Minibinder mutations against an Amycolatopsis CdiI domain protein

The target is a CdiI immunity protein domain-containing protein from Amycolatopsis.

Target sequence: MNEHASPEEQRVDALRDLVQCRRPVRDAVAVLAGYKWDSDVELVNLTRADATRVLRGYLSGALTAEEAQRWAEALEVRDDVGREQGFEDELTEFVFEMATPEVAGTLTSQRAEQWLNAFGRNTAEDCRS

Starting binder: SRRERELRERIKELEEELEALMREKEETILLLAEILKALGVSEEERFKISFKVHQIFEDIKKRVKREKRRVKRELAQ

The two are predicted to dock like this:
């Protein structure tokens, strides 16, 4: 019975797969292609923790710069993905920068570290050395 | 009915407008980046300007979405 997720629950789970990088970005995007991008409500939120996870994945080599770009592009176009309360402006700018390398340049290790520092000023997660 | 058909046509027009806005934003930001580069504007300033343009397009899109919601409510009676 719990295995019969409603279409809405399936959409939320697919969004979490993308936002939290639970699956390869390409696979998560392919699943979401079956759902509308627009919504009257935000179903999941992009958080600083999610952004940090992508940035660390890039720095470790688990994600390429191209994969990070595709992740950001997929999030930016969707109305059903909101932003962490209190950090909407920062996360919106972050997503735009990542999604728009023609303006901002391709993601670099230096830039990824700068974003990690910016997000870490408001959390303790950033300091593991 | 005729009214219902008119409302569905209006929704389709608004959806097409949203798609056009997304394409127009992309084209505008790319052209803007080239112009600013040719004018010698720094990368940092080019980004700030482009992000502001992005936000302007998002505000326009929000207005179109509000109109679409209003039409959808009328169609639902």
């Amino acid at each position: 019975m719990n295995e019969h997720a409603s279409p809405e629950e399936q959409r939320v789970d697919a969004l979490r797969d993308l936002v939290q990088c639970r699956r390869p970005v390409r696979d998560a995007v392919a699943v979401l292609a079956g759902y509308k991008w627009d919504s009257d409500v935000e179903l999941v939120n992009l958080t600083r923790a999610d952004a940090t996870r992508v940035l660390r994945g890039y720095l470790s080599g688990a994600l390429t710069a191209e994969e990070a770009q595709r992740w950001a592009e997929a999030l930016e176009v969707r109305d059903d993905v909101g932003r962490e309360q209190g950090f909407e402006d920062e996360l919106t700018e972050f997503v735009f920068e990542m999604a728009t390398p023609e303006v901002a340049g391709t993601l670099t290790s230096q830039r990824a570290e700068q974003w990690l520092n910016a997000f870490g000023r408001n959390t303790a997660e950033d300091c593991r050395s | 009915s005729r009214r219902e058909r008119e409302l569905r046509e209006r929704i389709k027009e608004l959806e097409e407008e949203l798609e056009a806005l997304m394409r127009e934003k992309e084209e505008t930001i790319l052209l803007l980046a080239e112009i600013l580069k040719a004018l010698g504007v720094s990368e940092e300033e080019r980004f700030k300007i482009s992000f502001k343009v992005h936000q302007i397009f998002e505000d326009i899109k929000k207005r179109v979405k509000r109109e679409k919601r209003r039409v959808k409510r009328e169609l639902a009676q």

Nothing here is measured; all structures and outcomes are predictions.

1. For the binder's H54->Y variant, predicted affinity improves over the start. On helix 2, histidine and tyrosine both lie against target E76 and F96, but tyrosine adds a hydrogen bond to E76, the likely source of the gain. This variant becomes the reference, the best design so far, on which each trial builds and against which it is judged.

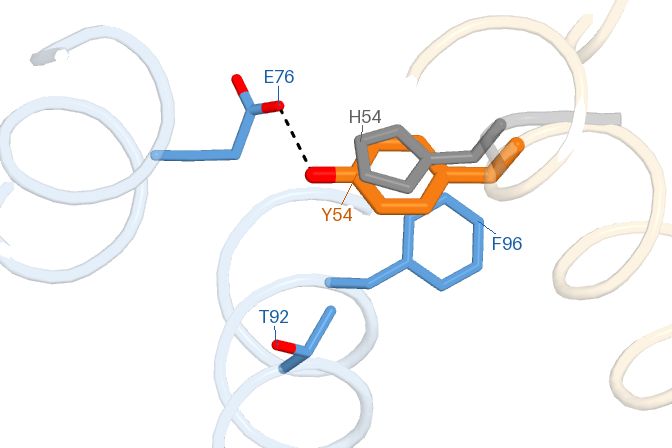
H54->Y, with the old side chain in gray, the new in orange, and target E76, T92 and F96 in blue. These views use one predicted model apiece and draw its polar contacts as dashes; the text counts only contacts that most of the models share.

2. Under F51->Q/E58->N, predicted affinity moves sharply downward. In the reference, helix 2 sets F51 against target T92, E93 and F96, and E58 near the like charge of target E76. The variant has no reliably modelled complex. Losing the aromatic ring may outweigh any relief from repulsion, but the mutations are not tested separately.

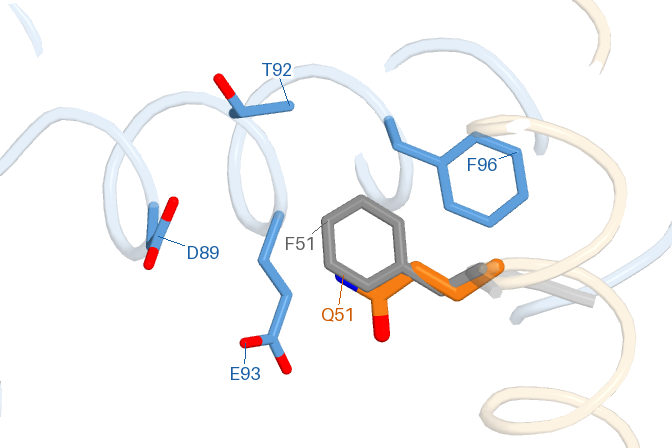
F51->Q with target D89, T92, E93 and F96.

3. Computed binding strength for the K25->Q variant seems lower than for the reference. K25, on helix 1, forms a salt bridge with target E76, whereas neutral glutamine finds no lasting contact. The charge pair appears to be worth more than the packing gained elsewhere, on target W37 and V77.

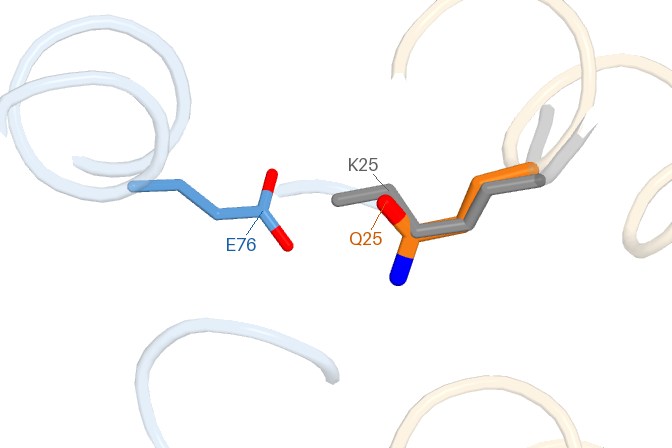
K25->Q with target E76.

4. For the A33->Y variant, modelled affinity declines steeply. A33, on helix 1, only grazes target V103. Tyrosine rests against that valine, while binder S50 loses its contact with it. The large ring may crowd a spot better suited to a small side chain.

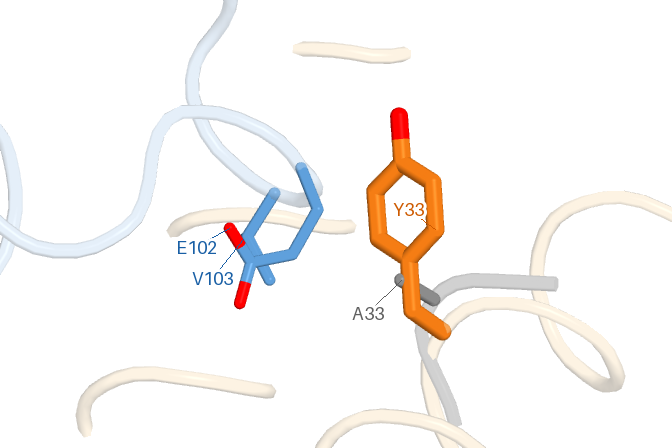
A33->Y with target E102 and V103.

5. Under S50->A/V71->L, predicted affinity moves upward, and both helix 2 mutations enter the reference. Position 50 touches target V103 before and after, while position 71 has no stable target contact in either form. Alanine may suit the nonpolar valine better, and both new residues generally favor helices, but the contacts do not explain the gain.

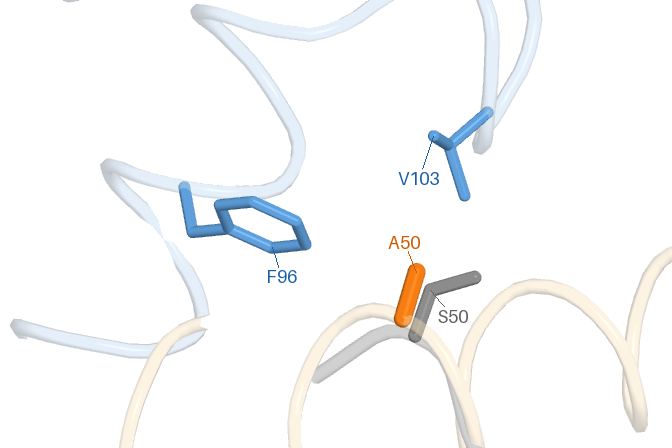
S50->A with target F96 and V103.

6. Expected binding strength for the E19->P/K68->R variant seems about level with the reference, which stays unchanged. On helix 2, arginine keeps lysine's salt bridge to target D38 and adds one to D40. On helix 1, proline gives up a faint contact with target W37 and may strain the backbone, so opposing effects could be cancelling.

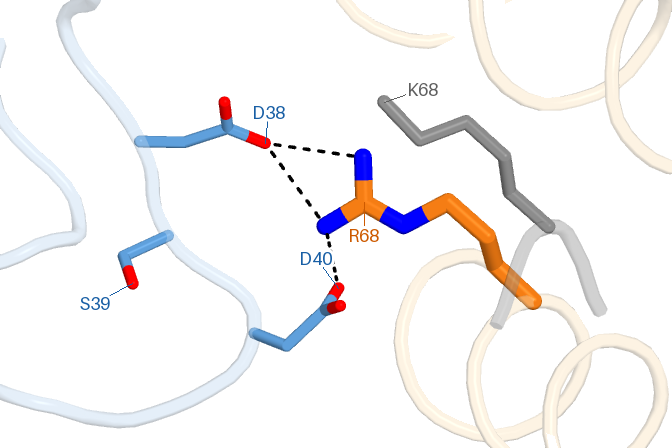
K68->R with target D38, S39 and D40.

7. For the E43->Y/F51->P variant, predicted affinity declines greatly. In the reference, E43 on helix 2 just brushes the target's V103 to G105 loop. The variant cannot be placed with confidence. Proline removes the ring that meets target T92, E93 and F96 and could kink helix 2, though the tyrosine may also contribute.

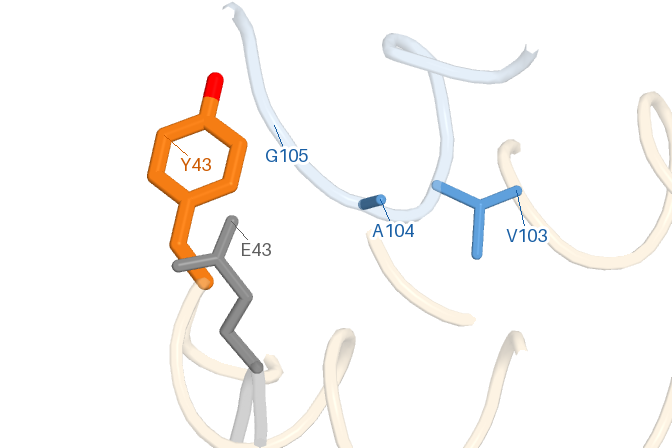
E43->Y with target V103, A104 and G105.

8. Under R46->I/K68->Y/K72->G, computed affinity moves far downward. All three lie on helix 2, where position 46 stays at the fringe of target V103. Salt bridges from K68 to target D38 and from K72 to target D40 disappear, as does the one from binder K25 to target E76. Lost charge pairing is a plausible cause.

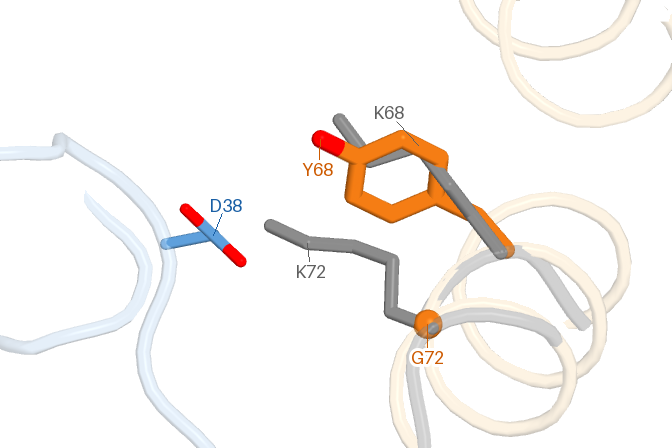
K68->Y/K72->G with target D38, the old binder superimposed on the new pose.

9. Modelled binding strength for the F47->K/Y54->E/E58->K variant seems much lower than for the reference. On helix 2, F47 spans target E93, F96, E97, V103 and A104. Lysine keeps only the A104 packing and forms a salt bridge with E97, but approaches the target's positive R111. E54 replaces the hydrogen bond to target E76 with a like charge, and K58 finds no steady partner. Lost packing and new repulsion probably combine.

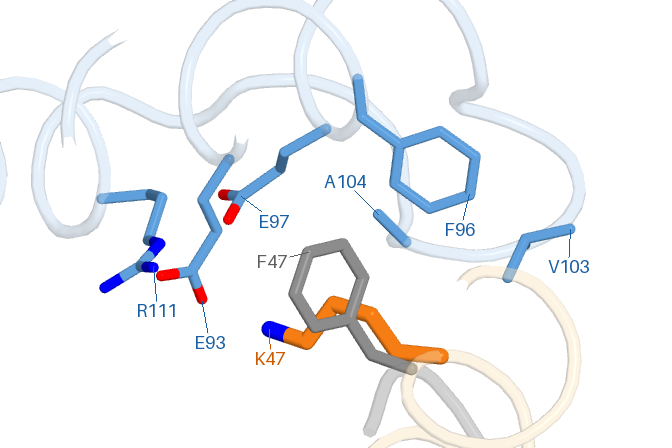
F47->K with target E93, F96, E97, V103, A104 and R111.

10. For the L30->I/E43->Y variant, predicted affinity declines. Isoleucine on helix 1 meets target E102 as leucine does, and Y43 settles against target A104, which glutamate hardly reaches. These contacts offer no clear reason for the drop.

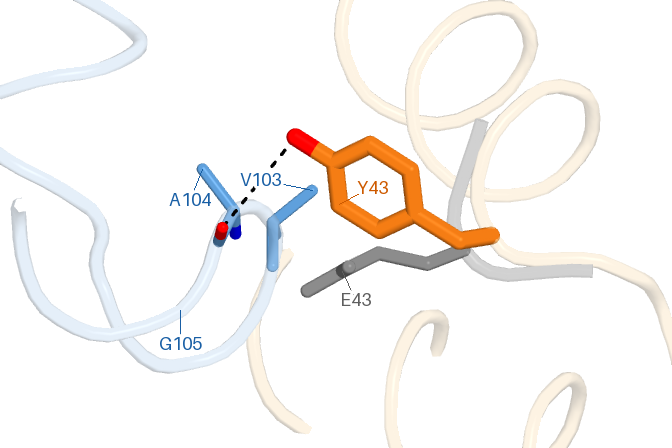
E43->Y with the target loop residues V103, A104 and G105.

11. Under F47->H/K61->Y/K65->Y, expected affinity moves steeply downward. In the reference, both helix 2 lysines form salt bridges with target D79. Tyrosines cannot supply that charge, and histidine makes the broad contact at position 47 more polar. Either change could hurt, but the variant's placement is too uncertain to read contacts from.

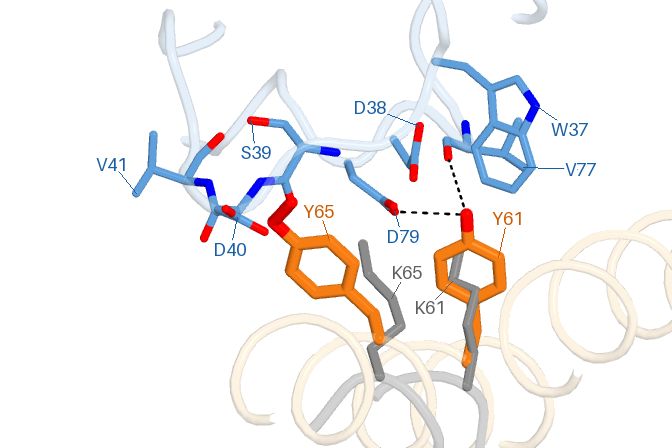
K61->Y/K65->Y with target W37 through V41, V77 and D79.

12. Predicted binding strength for the M22->V/K25->R/F51->N variant seems far lower than for the reference. Beforehand, M22 on helix 1 leans on target W37, and K25 pairs with target E76. Afterward, no dependable bound arrangement emerges. This echoes the earlier replacements of F51 and suggests that its ring matters, although each came with other mutations.

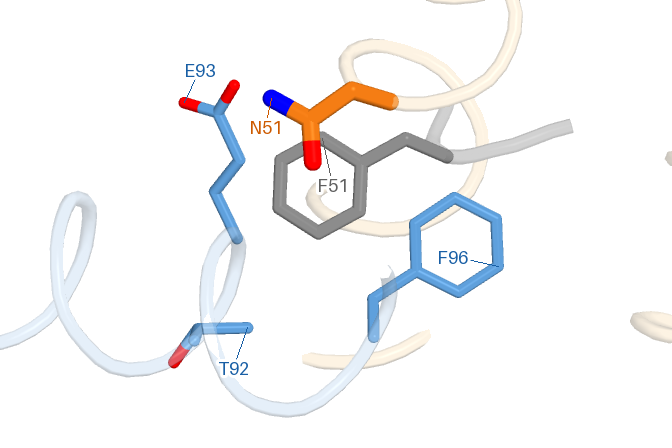
F51->N with target T92, E93 and F96.

13. For the M22->Q/E26->H variant, computed affinity improves, and both helix 1 mutations are kept. Glutamine preserves the packing against target W37, and its amide adds a hydrogen bond to the backbone of target V77. Binder E19 also closes on W37, while position 26 has no steady target contact before or after. The hydrogen bond may explain the gain, but a role for H26 is not excluded.

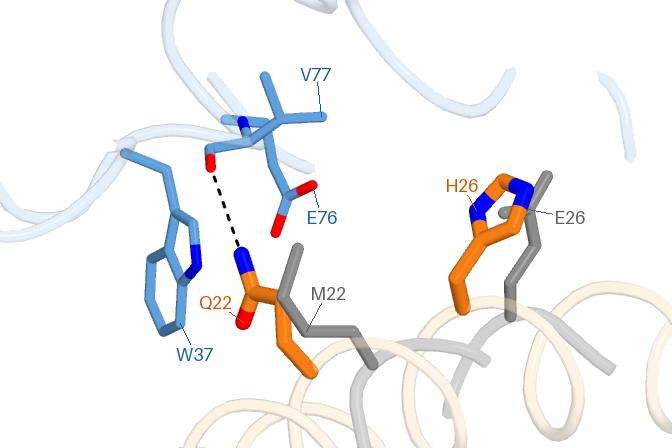
M22->Q/E26->H with target W37, E76 and V77.

14. Under L18->V/E43->Q/K68->R, predicted affinity moves upward, making this the new reference. Position 18, on helix 1, stays against target W37. In the preceding reference, E43 lies on target A104 and hydrogen bonds to the G105 backbone; glutamine keeps the packing and bonds to the A104 backbone instead. K68 has no stable contact in that model, whereas arginine bridges to target D38 and D40. The share of each mutation is unresolved.

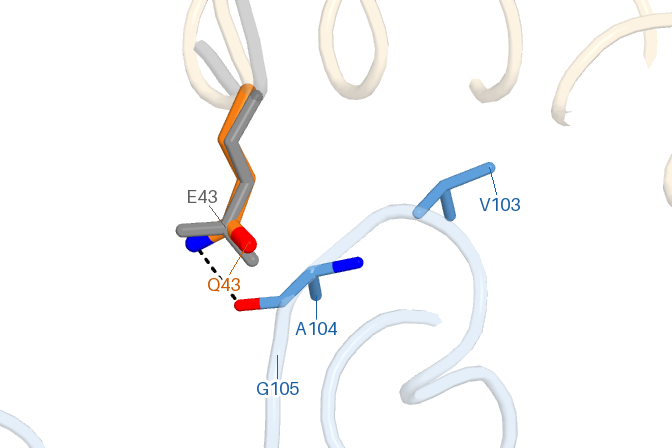
E43->Q with target V103, A104 and G105.

15. Modelled binding strength for the L30->D variant seems roughly level with the reference, so L30 stays. Aspartate trades packing against target E102 for a like charge beside it. New contacts elsewhere may compensate: binder H26 hydrogen bonds to target E76, and binder A50 reaches target F96.

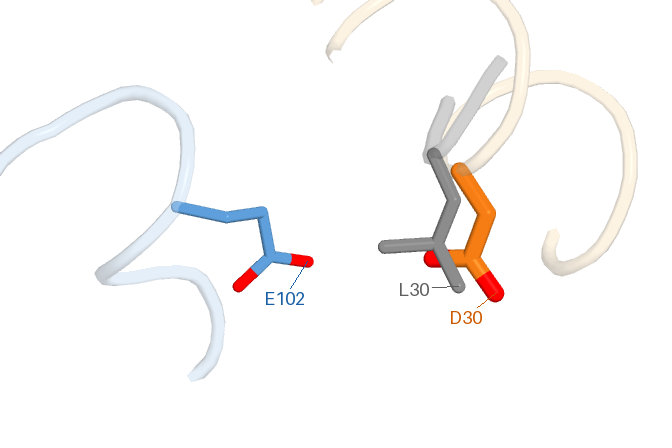
L30->D with target E102.

16. For the I29->W/R69->N variant, predicted affinity declines sharply. I29, on helix 1, touches target F96, and tryptophan extends that contact to T100 and V103. On helix 2, N69 scarcely reaches target D40, against which arginine rests. Binder A33 also loses target E102, and binder K65 its hydrogen bond to the target S39 backbone. Added bulk may shift the binder, or the weaker D40 contact may be the cost.

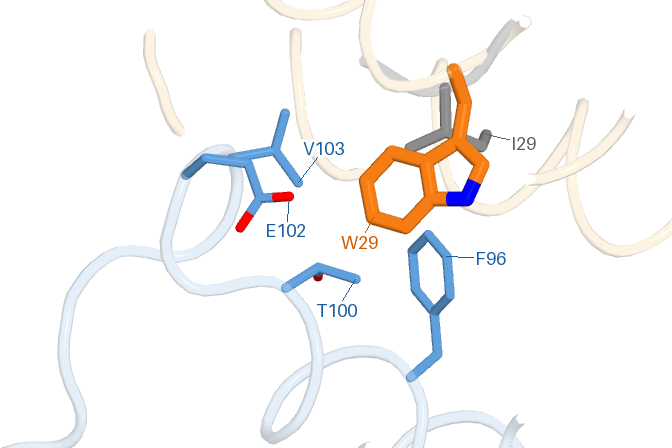
I29->W with target F96, T100, E102 and V103.

17. Under K37->Q/Y54->N/K65->R, computed affinity moves far downward. Position 37, on helix 1, loses a marginal contact with target E102. N54 still meets target F96 but no longer engages E76. R65 holds target D79 but drops lysine's links to D38 and S39, and binder Q22 loses its hydrogen bond to target V77. Trial 1 suggests that removing the tyrosine accounts for part of the decline.

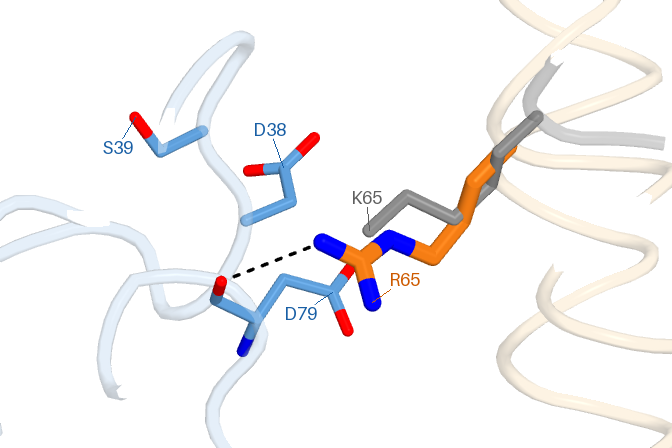
K65->R with target D38, S39 and D79.

The best design overall comes from trial 14 and carries L18->V/M22->Q/E26->H/E43->Q/S50->A/H54->Y/K68->R/V71->L. It is predicted to bind far better than the start, and its interface is modelled with confidence.

Final binder: SRRERELRERIKELEEEVEALQREKHETILLLAEILKALGVSQEERFKIAFKVYQIFEDIKKRVKRERRRLKRELAQ

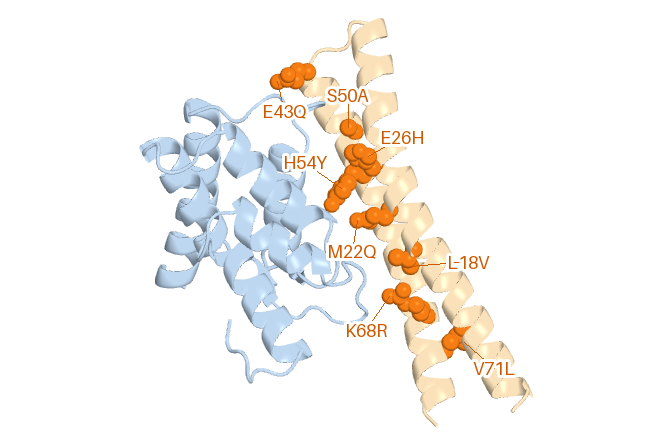
The final complex, with the target in pale blue, the binder in pale orange and side chains that differ from the start as orange spheres.

The predictions favor a nonpolar and aromatic cluster around target F96, supplied by binder I29, F47, F51 and Y54. Target E76 is best served by a hydrogen bond from Y54 and a positive charge at binder position 25, both supported by single mutations. The target's acidic loop residues D38, D40 and D79 appear to favor long basic side chains, here K61, K65, R68, R69 and K72, though this rests on combined mutations.

At the edges, the favored design uses Q22 and Q43 to hydrogen bond to the target backbone, V18 and Q22 to cover target W37, and small alanines at 33 and 50 beside target E102 and V103. The predictions argue against bulk at binder position 33 and possibly 29, polar residues or proline in place of the cluster's aromatic rings, and removal of the positive charges facing the target's acidic side chains.